# Mutating a minibinder against a DUF1844 domain-containing protein

Our target is a DUF1844 domain-containing protein from Bacteria candidate phyla.

Target sequence: MAEPPEEAFRITDRRRREDDAPPGRDAAPPTQVPPPPDVLPPPTTSPQPSLVDLFMMLASEAVVALGDAPDPATGQRQRVLPHAAEVIDLLLLLRAKTEGNRTVEESQILDELLYDLQLRYVRATKSAG

Starting binder: DRPSRSELYYIIVQYRERAEMYRRLIRVVREYLRRRDPESRREAIEALERFLRSIEYFLRYVEELLRRQ

Predicted complex (target, then binder):
């Protein structure tokens, strides 16, 4: 049987794990300096939530409504698609109403969240059999 | 089955934290949109407040259930 082994397909990625893969990929300078004191909870340094925090909170709500994470209040997973759609629609509304008034980072995060949530939503509707 | 007293209490704690977080975030959005088109600002805030009110309504319902136990 001609089994072109998977190694043949891995060849394009074989350096990925070998040789402590870090070498050619030490693209980063030898930075290993995590930001300490910032490590300690920034208890007084984040007094104000941000627009990104809102996006993340709503996205989390949608993930829970999709059944992809447990509900913090009950500890159980429950899919409630109408609620998930409502939260996704709210994020879409916010994207439209903050257009032109977001940083590049805020826009990238919002777009990534919406893409992920919409993909999850489609998958959830397809499993309704 | 009906939730136990401790389950109700846990739900209340979770929903209180959630509602407070959304209240803070709505204030952030209101300020963020202060100079935007007034209609767009009103639309966004009303949608967020409606969402928060649904959370607050459920919280009050559960608090009443606990109080009656």
């Amino acid at each position: 049987m001609a089994e072109p082994p998977e190694e043949a397909f891995r060849i394009t990625d074989r350096r990925r794990r070998e040789d402590d893969a870090p070498p050619g990929r030490d693209a980063a300078p030898p930075t290993q300096v995590p930001p300490p004191p910032d490590v300690l909870p920034p208890p007084t340094t984040s007094p104000q939530p941000s627009l990104v925090d809102l996006f993340m909170m709503l996205a989390s709500e949608a993930v829970v409504a999709l059944g992809d994470a447990p509900d913090p209040a009950t500890g159980q997973r429950q899919r409630v698609l109408p609620h998930a759609a409502e939260v996704i629609d709210l994020l879409l509304l916010l994207r439209a109403k903050t257009e032109g008034n977001r940083t590049v980072e805020e826009s990238q995060i919002l777009d990534e969240l919406l893409y992920d949530l919409q993909l999850r939503y489609v998958r959830a509707t397809k499993s309704a059999g | 089955d009906r939730p136990s007293r401790s389950e109700l209490y846990y739900i209340i704690v979770q929903y209180r934290e959630r509602a407070e977080m959304y209240r803070r975030l709505i204030r952030v959005v209101r300020e963020y949109l202060r100079r935007r088109d007034p209609e767009s600002r009103r639309e966004a805030i009303e949608a967020l407040e409606r969402f928060l009110r649904s959370i607050e309504y459920f919280l009050r319902y559960v608090e009443e259930l606990l109080r009656r136990q």

Every structure and binding effect we discuss comes from computation, not from measurement.

## V29Q

We begin with Val29, in the binder's first helix, which only grazes the target's Leu51 and Leu54. In the V29Q variant, predicted recognition of the target is far poorer. No reliable pose emerges, perhaps because a polar amide sits badly beside those leucines. The starting design remains the running best.

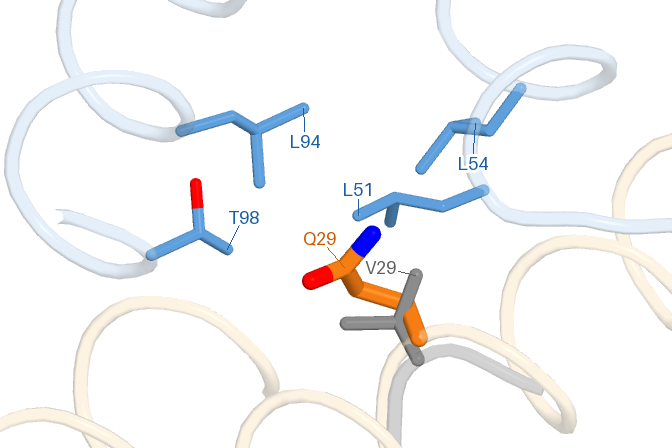
V29Q laid onto the earlier pose near Leu51 and Leu54, with the old side chain gray, the new one orange and target residues blue. Dashes in these pictures mark polar contacts in a single prediction; the description keeps to bonds found in a majority of the models.

## R36L/L48M

The binder's loop residue Arg36 hydrogen-bonds to the target backbone at Lys97 and Glu99 and touches Asn101. Leu48, in the second helix, rests against target Leu54, Leu90 and Leu94. For R36L/L48M, predicted binding is lower. Leu36 touches only Lys97, and Met48 only Leu94. Either loss could matter, and we keep neither mutation.

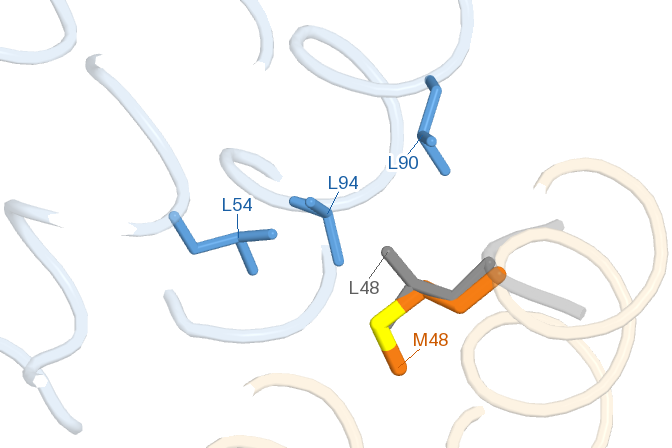
L48M with target Leu54, Leu90 and Leu94, the old binder laid onto the new pose.

## M21W

Binder Met21 lies against target Met57. This first-helix mutation, M21W, is predicted to weaken binding. Tryptophan adds contact with target Pro42 and Pro49, but binder Tyr10, Arg24 and Leu25 each lose an interaction. The large ring probably disturbs how the helix sits.

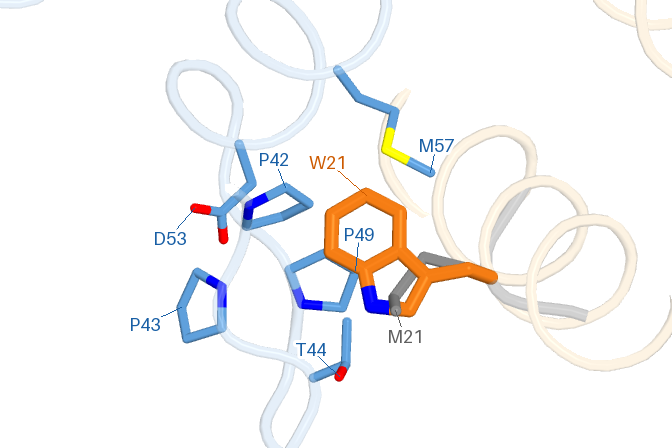
M21W with target Pro42, Pro49 and Met57, the old binder laid onto the new pose.

## I11W

Earlier in that helix, Ile11 touches Ala73 in a target loop. In the I11W variant, modelled recognition is poorer. Tryptophan contacts target Thr74 instead, and binder Tyr15 gains a hydrogen bond to Asp71, but binder Tyr10 leaves Ala73. Again, the bulk may displace useful packing.

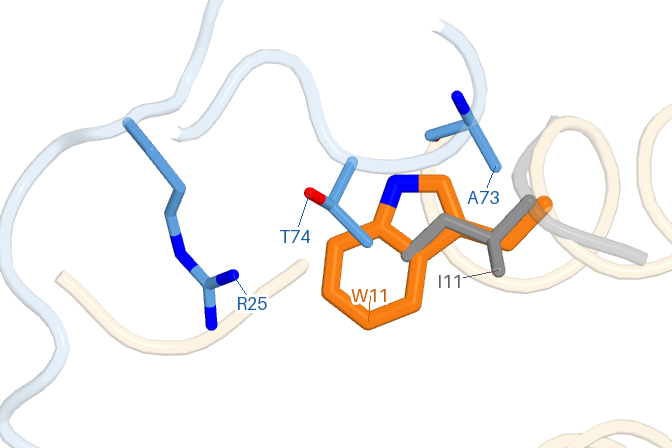
I11W with target Ala73 and Thr74, the old binder laid onto the new pose.

## A44V

Ala44, in the binder's second helix, touches target Lys97. For A44V, predicted binding is higher. Valine keeps that contact and reaches target Leu93, although binder Leu48 loses Leu94. A slightly larger hydrophobic group seems to fill spare room. This mutant becomes the running best.

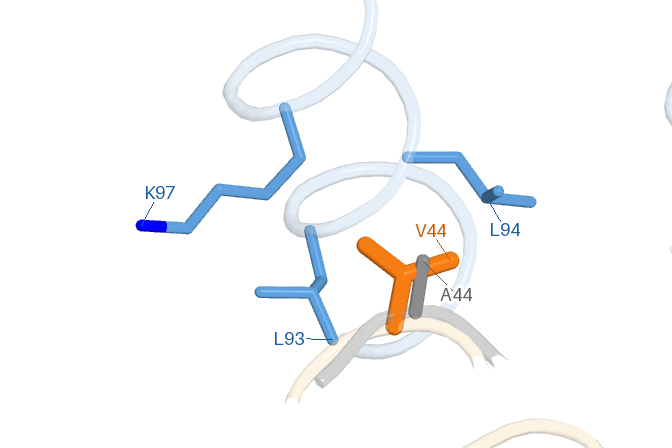
A44V with target Leu93, Leu94 and Lys97.

## Y22F/Y32F

Both tyrosines belong to the binder's first helix. Tyr22 covers target Leu54, Met57 and Leu58, and hydrogen-bonds to Glu61 and the Met57 backbone. Tyr32 touches target Leu51 and hydrogen-bonds to Glu106. Removing both hydroxyls with Y22F/Y32F is predicted to weaken binding. The rings keep their packing, and Phe32 adds Thr98 and Asn101, but the hydrogen bonds disappear, which may be the cost.

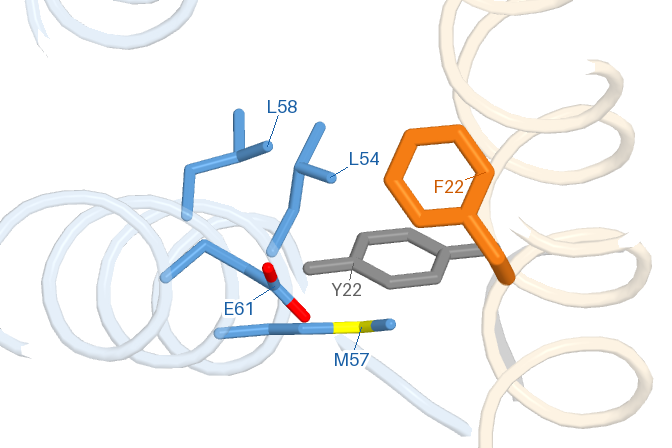
Y22F with target Leu54, Met57, Leu58 and Glu61.

## L33A

Leu33, late in the binder's first helix, just brushes target Lys97 and Thr98. In the L33A variant, predicted recognition is far poorer, with no dependable pose. Such light contacts hardly explain this; perhaps leucine supports the binder's own fold.

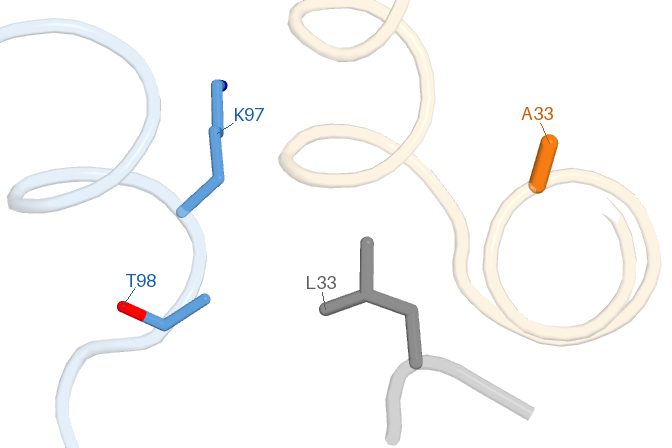
L33A laid onto the earlier pose near target Lys97 and Thr98.

## R18K

Arg18, in the binder's first helix, forms salt bridges with target Glu61 and Asp71. For R18K, predicted binding is higher. The pose shifts, and lysine gives up Asp71 while both pairing with and packing against Glu61. Its slimmer tip may fit better here. We carry R18K forward with A44V.

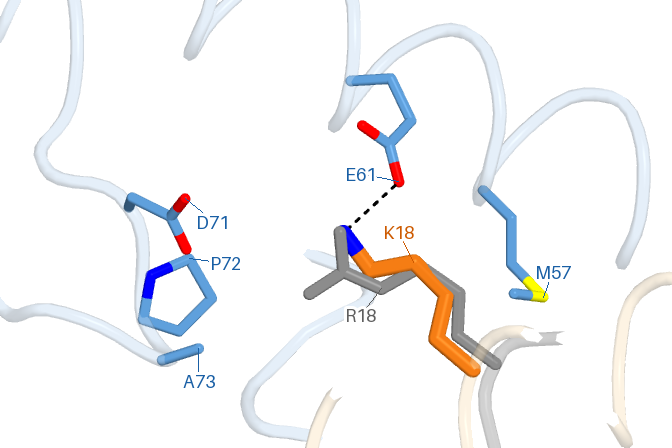
R18K with target Met57, Glu61 and Asp71.

## R36L

In the running best, binder Arg36 hydrogen-bonds to the target's Glu99 backbone. The loop mutation R36L is predicted to leave binding about as it is. In a shifted pose, leucine lies against target Lys97, Thr98 and Asn101, so packing may offset the lost bond. This casts suspicion on L48M in the earlier pair, though the background differs. We retain arginine.

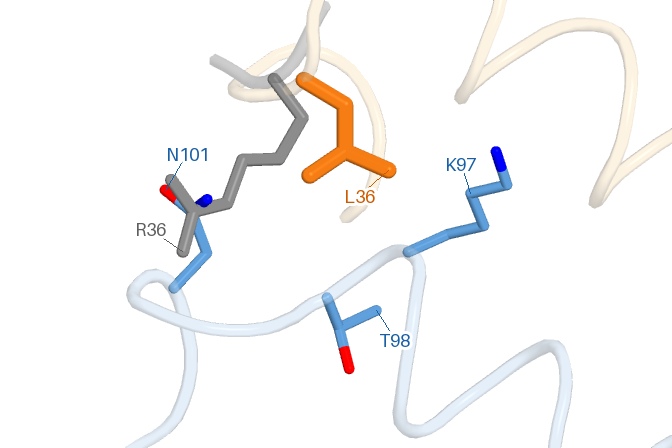
R36L with target Lys97, Thr98 and Asn101, the old binder laid onto the new pose.

## Y22I

Binder Tyr22 now spans target Leu54, Met57 and Leu58 without its earlier hydrogen bonds. In the Y22I variant, computed recognition is poorer. The pose moves and isoleucine reaches only Met57. It is hydrophobic, but apparently too short to cover this patch.

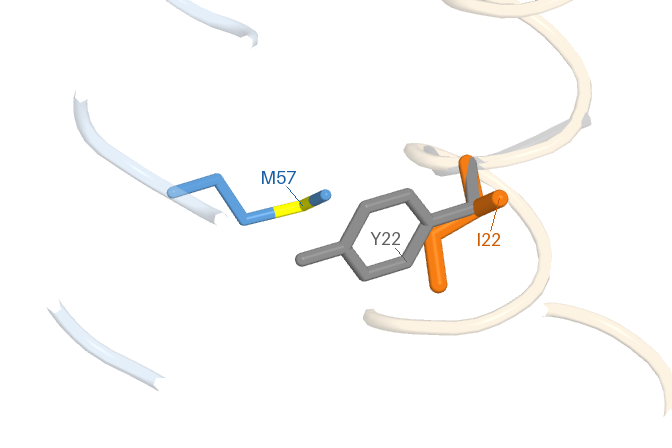
Y22I with target Met57, the old binder laid onto the new pose.

## Y22V/R36Y

This mutant replaces both Tyr22, on that same patch, and Arg36, bonded to the target's Glu99 backbone. For Y22V/R36Y, predicted binding is much lower. In a shifted pose, Tyr36 packs along target Lys97, Thr98 and Asn101, hydrogen-bonding to Asn101 and the Thr98 backbone. Val22 reaches only Met57, which binder Met21 loses. Valine is a plausible culprit, given Y22I, but is not tested alone.

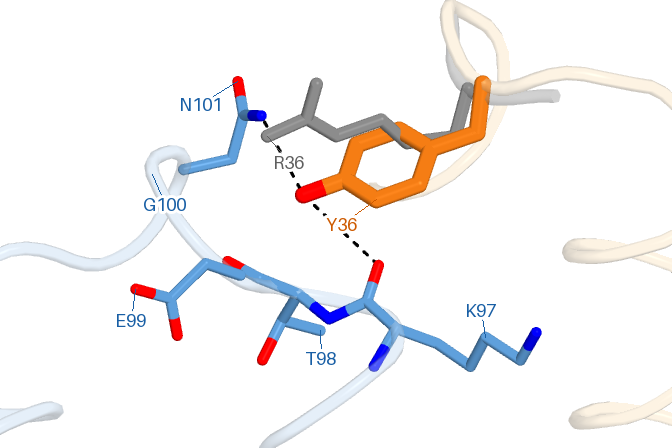
R36Y with target Lys97, Thr98 and Asn101.

## Y15F/M21I

Binder Tyr15 hydrogen-bonds to target Asp71 and touches Ala73, while Met21 contacts Pro49 and Met57. The first-helix pair Y15F/M21I is predicted to weaken binding greatly. No trustworthy pose is found. The missing hydroxyl or the stiffer, branched isoleucine could be responsible; we cannot separate them.

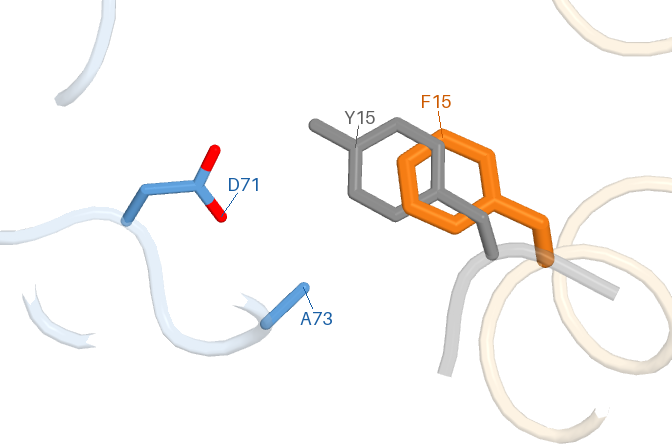
Y15F with target Asp71 and Ala73.

## L33Q/R36E

We return to binder Leu33, grazing target Lys97 and Thr98, and Arg36, bonded to the Glu99 backbone. In the L33Q/R36E variant, predicted recognition is far poorer, and the pose is uncertain. As with L33A, losing leucine may hurt, but so might placing a negative charge near Glu99.

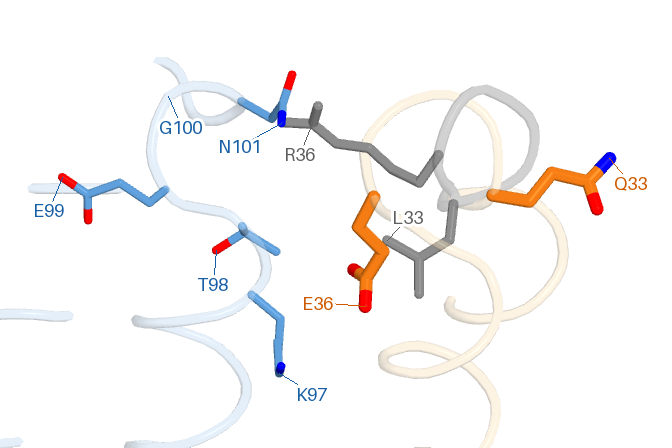
L33Q/R36E with target Lys97, Thr98 and Glu99.

## S40A/R50H

In the binder's second helix, Ser40 touches target Lys97 and Arg50 has no lasting target contact. For S40A/R50H, modelled binding is lower. The pose shifts, yet Ala40 still touches Lys97 and His50 finds no steady partner. The contacts leave this result unexplained.

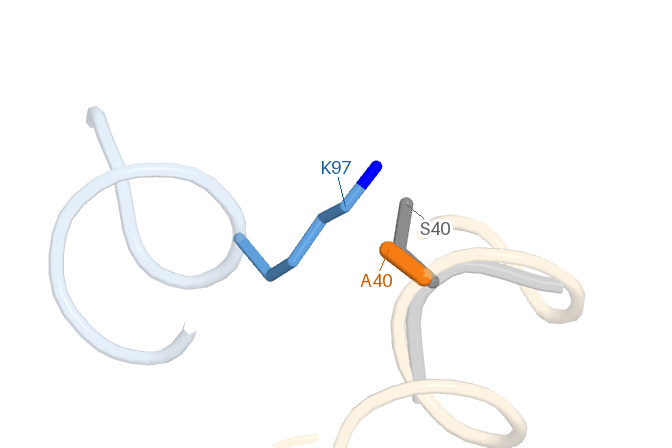
S40A with target Lys97, the old binder laid onto the new pose.

## Y10I/Y22F

Binder Tyr10 rests on target Ala73, and Tyr22 on Leu54, Met57 and Leu58. The first-helix pair Y10I/Y22F is predicted to weaken binding. In a shifted pose, Phe22 keeps its partners, but Ile10 scarcely reaches Ala73 and binder Met21 loses Met57. Thinner packing may contribute, though either mutation could be the cause.

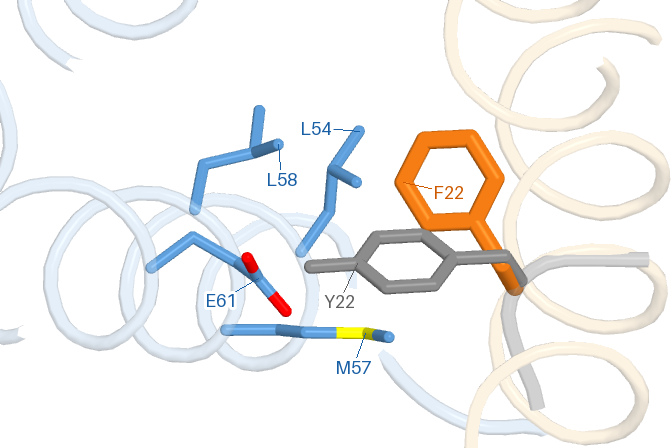
Y22F with target Leu54, Met57, Leu58 and Glu61.

## Y10H/Y32H

Tyr10 again starts on target Ala73. Binder Tyr32 touches target Leu51 and Asn101, and hydrogen-bonds to Glu106 and the Asn101 backbone. In the Y10H/Y32H variant, predicted recognition is better. The pose shifts, with His10 still on Ala73. His32 keeps its packing and loses Glu106, but now hydrogen-bonds with both the backbone and side chain of Asn101. A compact polar ring may suit that loop, although neither histidine is tested alone. Both join the running best.

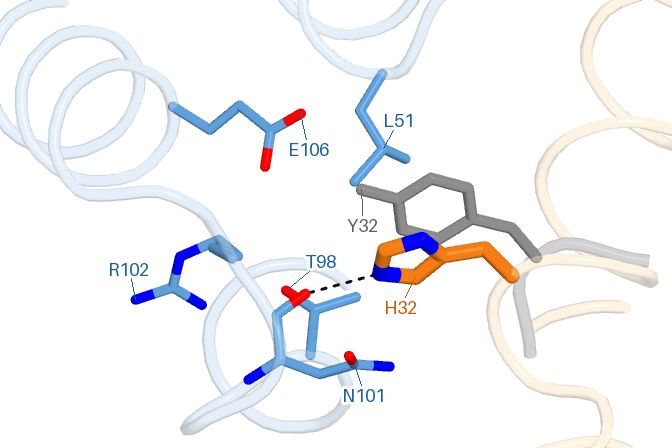
Y32H with target Leu51, Asn101 and Glu106.

## K18R/V28I

In the binder's first helix, Lys18 packs and pairs with target Glu61, while Val28 touches Gln48 and Pro49. For K18R/V28I, predicted binding is much lower. Arginine bridges Glu61 and Asp71 again, but Ile28 keeps only Pro49. Binder Met21 and Leu25 lose Pro49, and Tyr22 loses Leu54. This agrees with the earlier preference for lysine, though isoleucine may also crowd the loop.

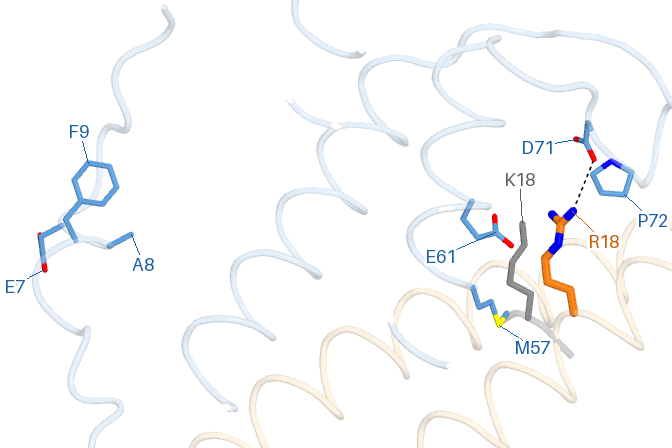
K18R with target Met57, Glu61 and Asp71.

## E31Y/S40D

Glu31, in the binder's first helix, has no persistent target contact, and Ser40 touches target Lys97. The surface pair E31Y/S40D is predicted to leave binding essentially unchanged. The pose shifts, Tyr31 finds no stable partner, and Asp40 forms a salt bridge with Lys97. That may add little because binder Glu43 already pairs with this lysine. Neither mutation is kept.

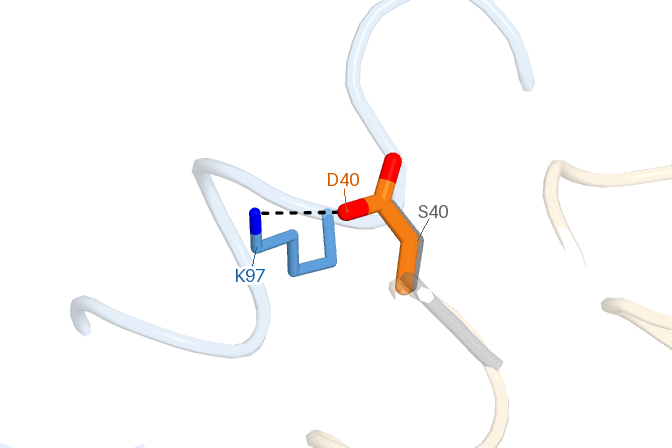
S40D with target Lys97, the old binder laid onto the new pose.

## Y22F

Here only binder Tyr22 changes, over target Leu54, Met57 and Leu58. In the Y22F variant, predicted recognition is poorer. Phenylalanine keeps the same partners, and binder Lys18 gains Met57. The hydroxyl therefore seems to matter, but it has no modelled hydrogen bond to the target in the running best, so the contacts do not tell us why.

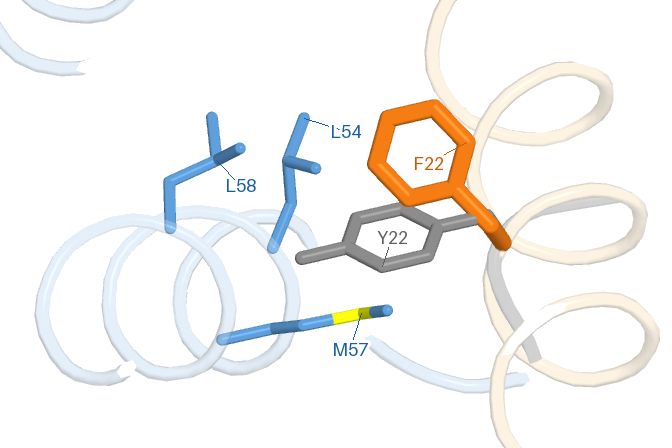
Y22F with target Leu54, Met57 and Leu58, the old binder laid onto the new pose.

## What this target wants from a binder

The best design overall is Y10H/R18K/Y32H/A44V. Its predicted binding is far better than the starting design's, and its interface is modelled with confidence.

Final binder: DRPSRSELYHIIVQYREKAEMYRRLIRVVREHLRRRDPESRREVIEALERFLRSIEYFLRYVEELLRRQ

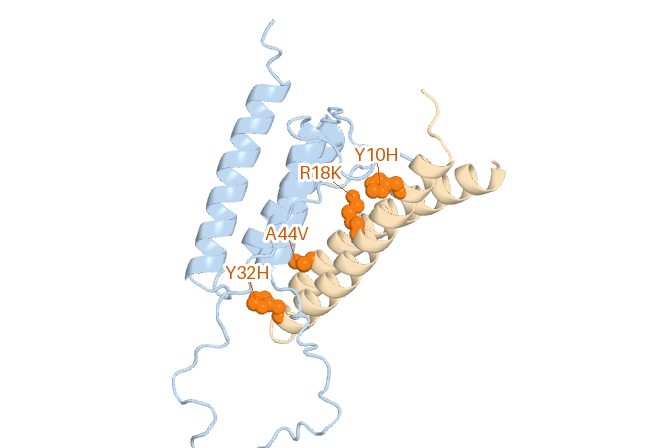
The final complex, with the target pale blue, the binder pale orange and the side chains that differ from the start as orange spheres.

The predictions favor a hydrophobic center. Binder Met21, Tyr22 and Leu25 cover the target around Pro49, Leu54, Met57 and Leu58, with tyrosine preferred over every replacement tried at 22. From the second helix, Val44 reaches target Leu93, while Leu48 and Phe51 meet Leu90. Leu25 and Phe51 make broad contacts but are never mutated.

Around that center, the predictions favor lysine at binder position 18, facing target Glu61, and histidines at 10 and 32, taken together, beside Ala73 and Asn101. Position 36 accepts arginine or leucine, and a further salt bridge to target Lys97 brings no evident gain.

They argue against tryptophan at 11 or 21, shorter branched side chains at 22, glutamine at 29 and alanine at 33. Val29 and Leu33 hardly touch the target, yet both appear worth preserving.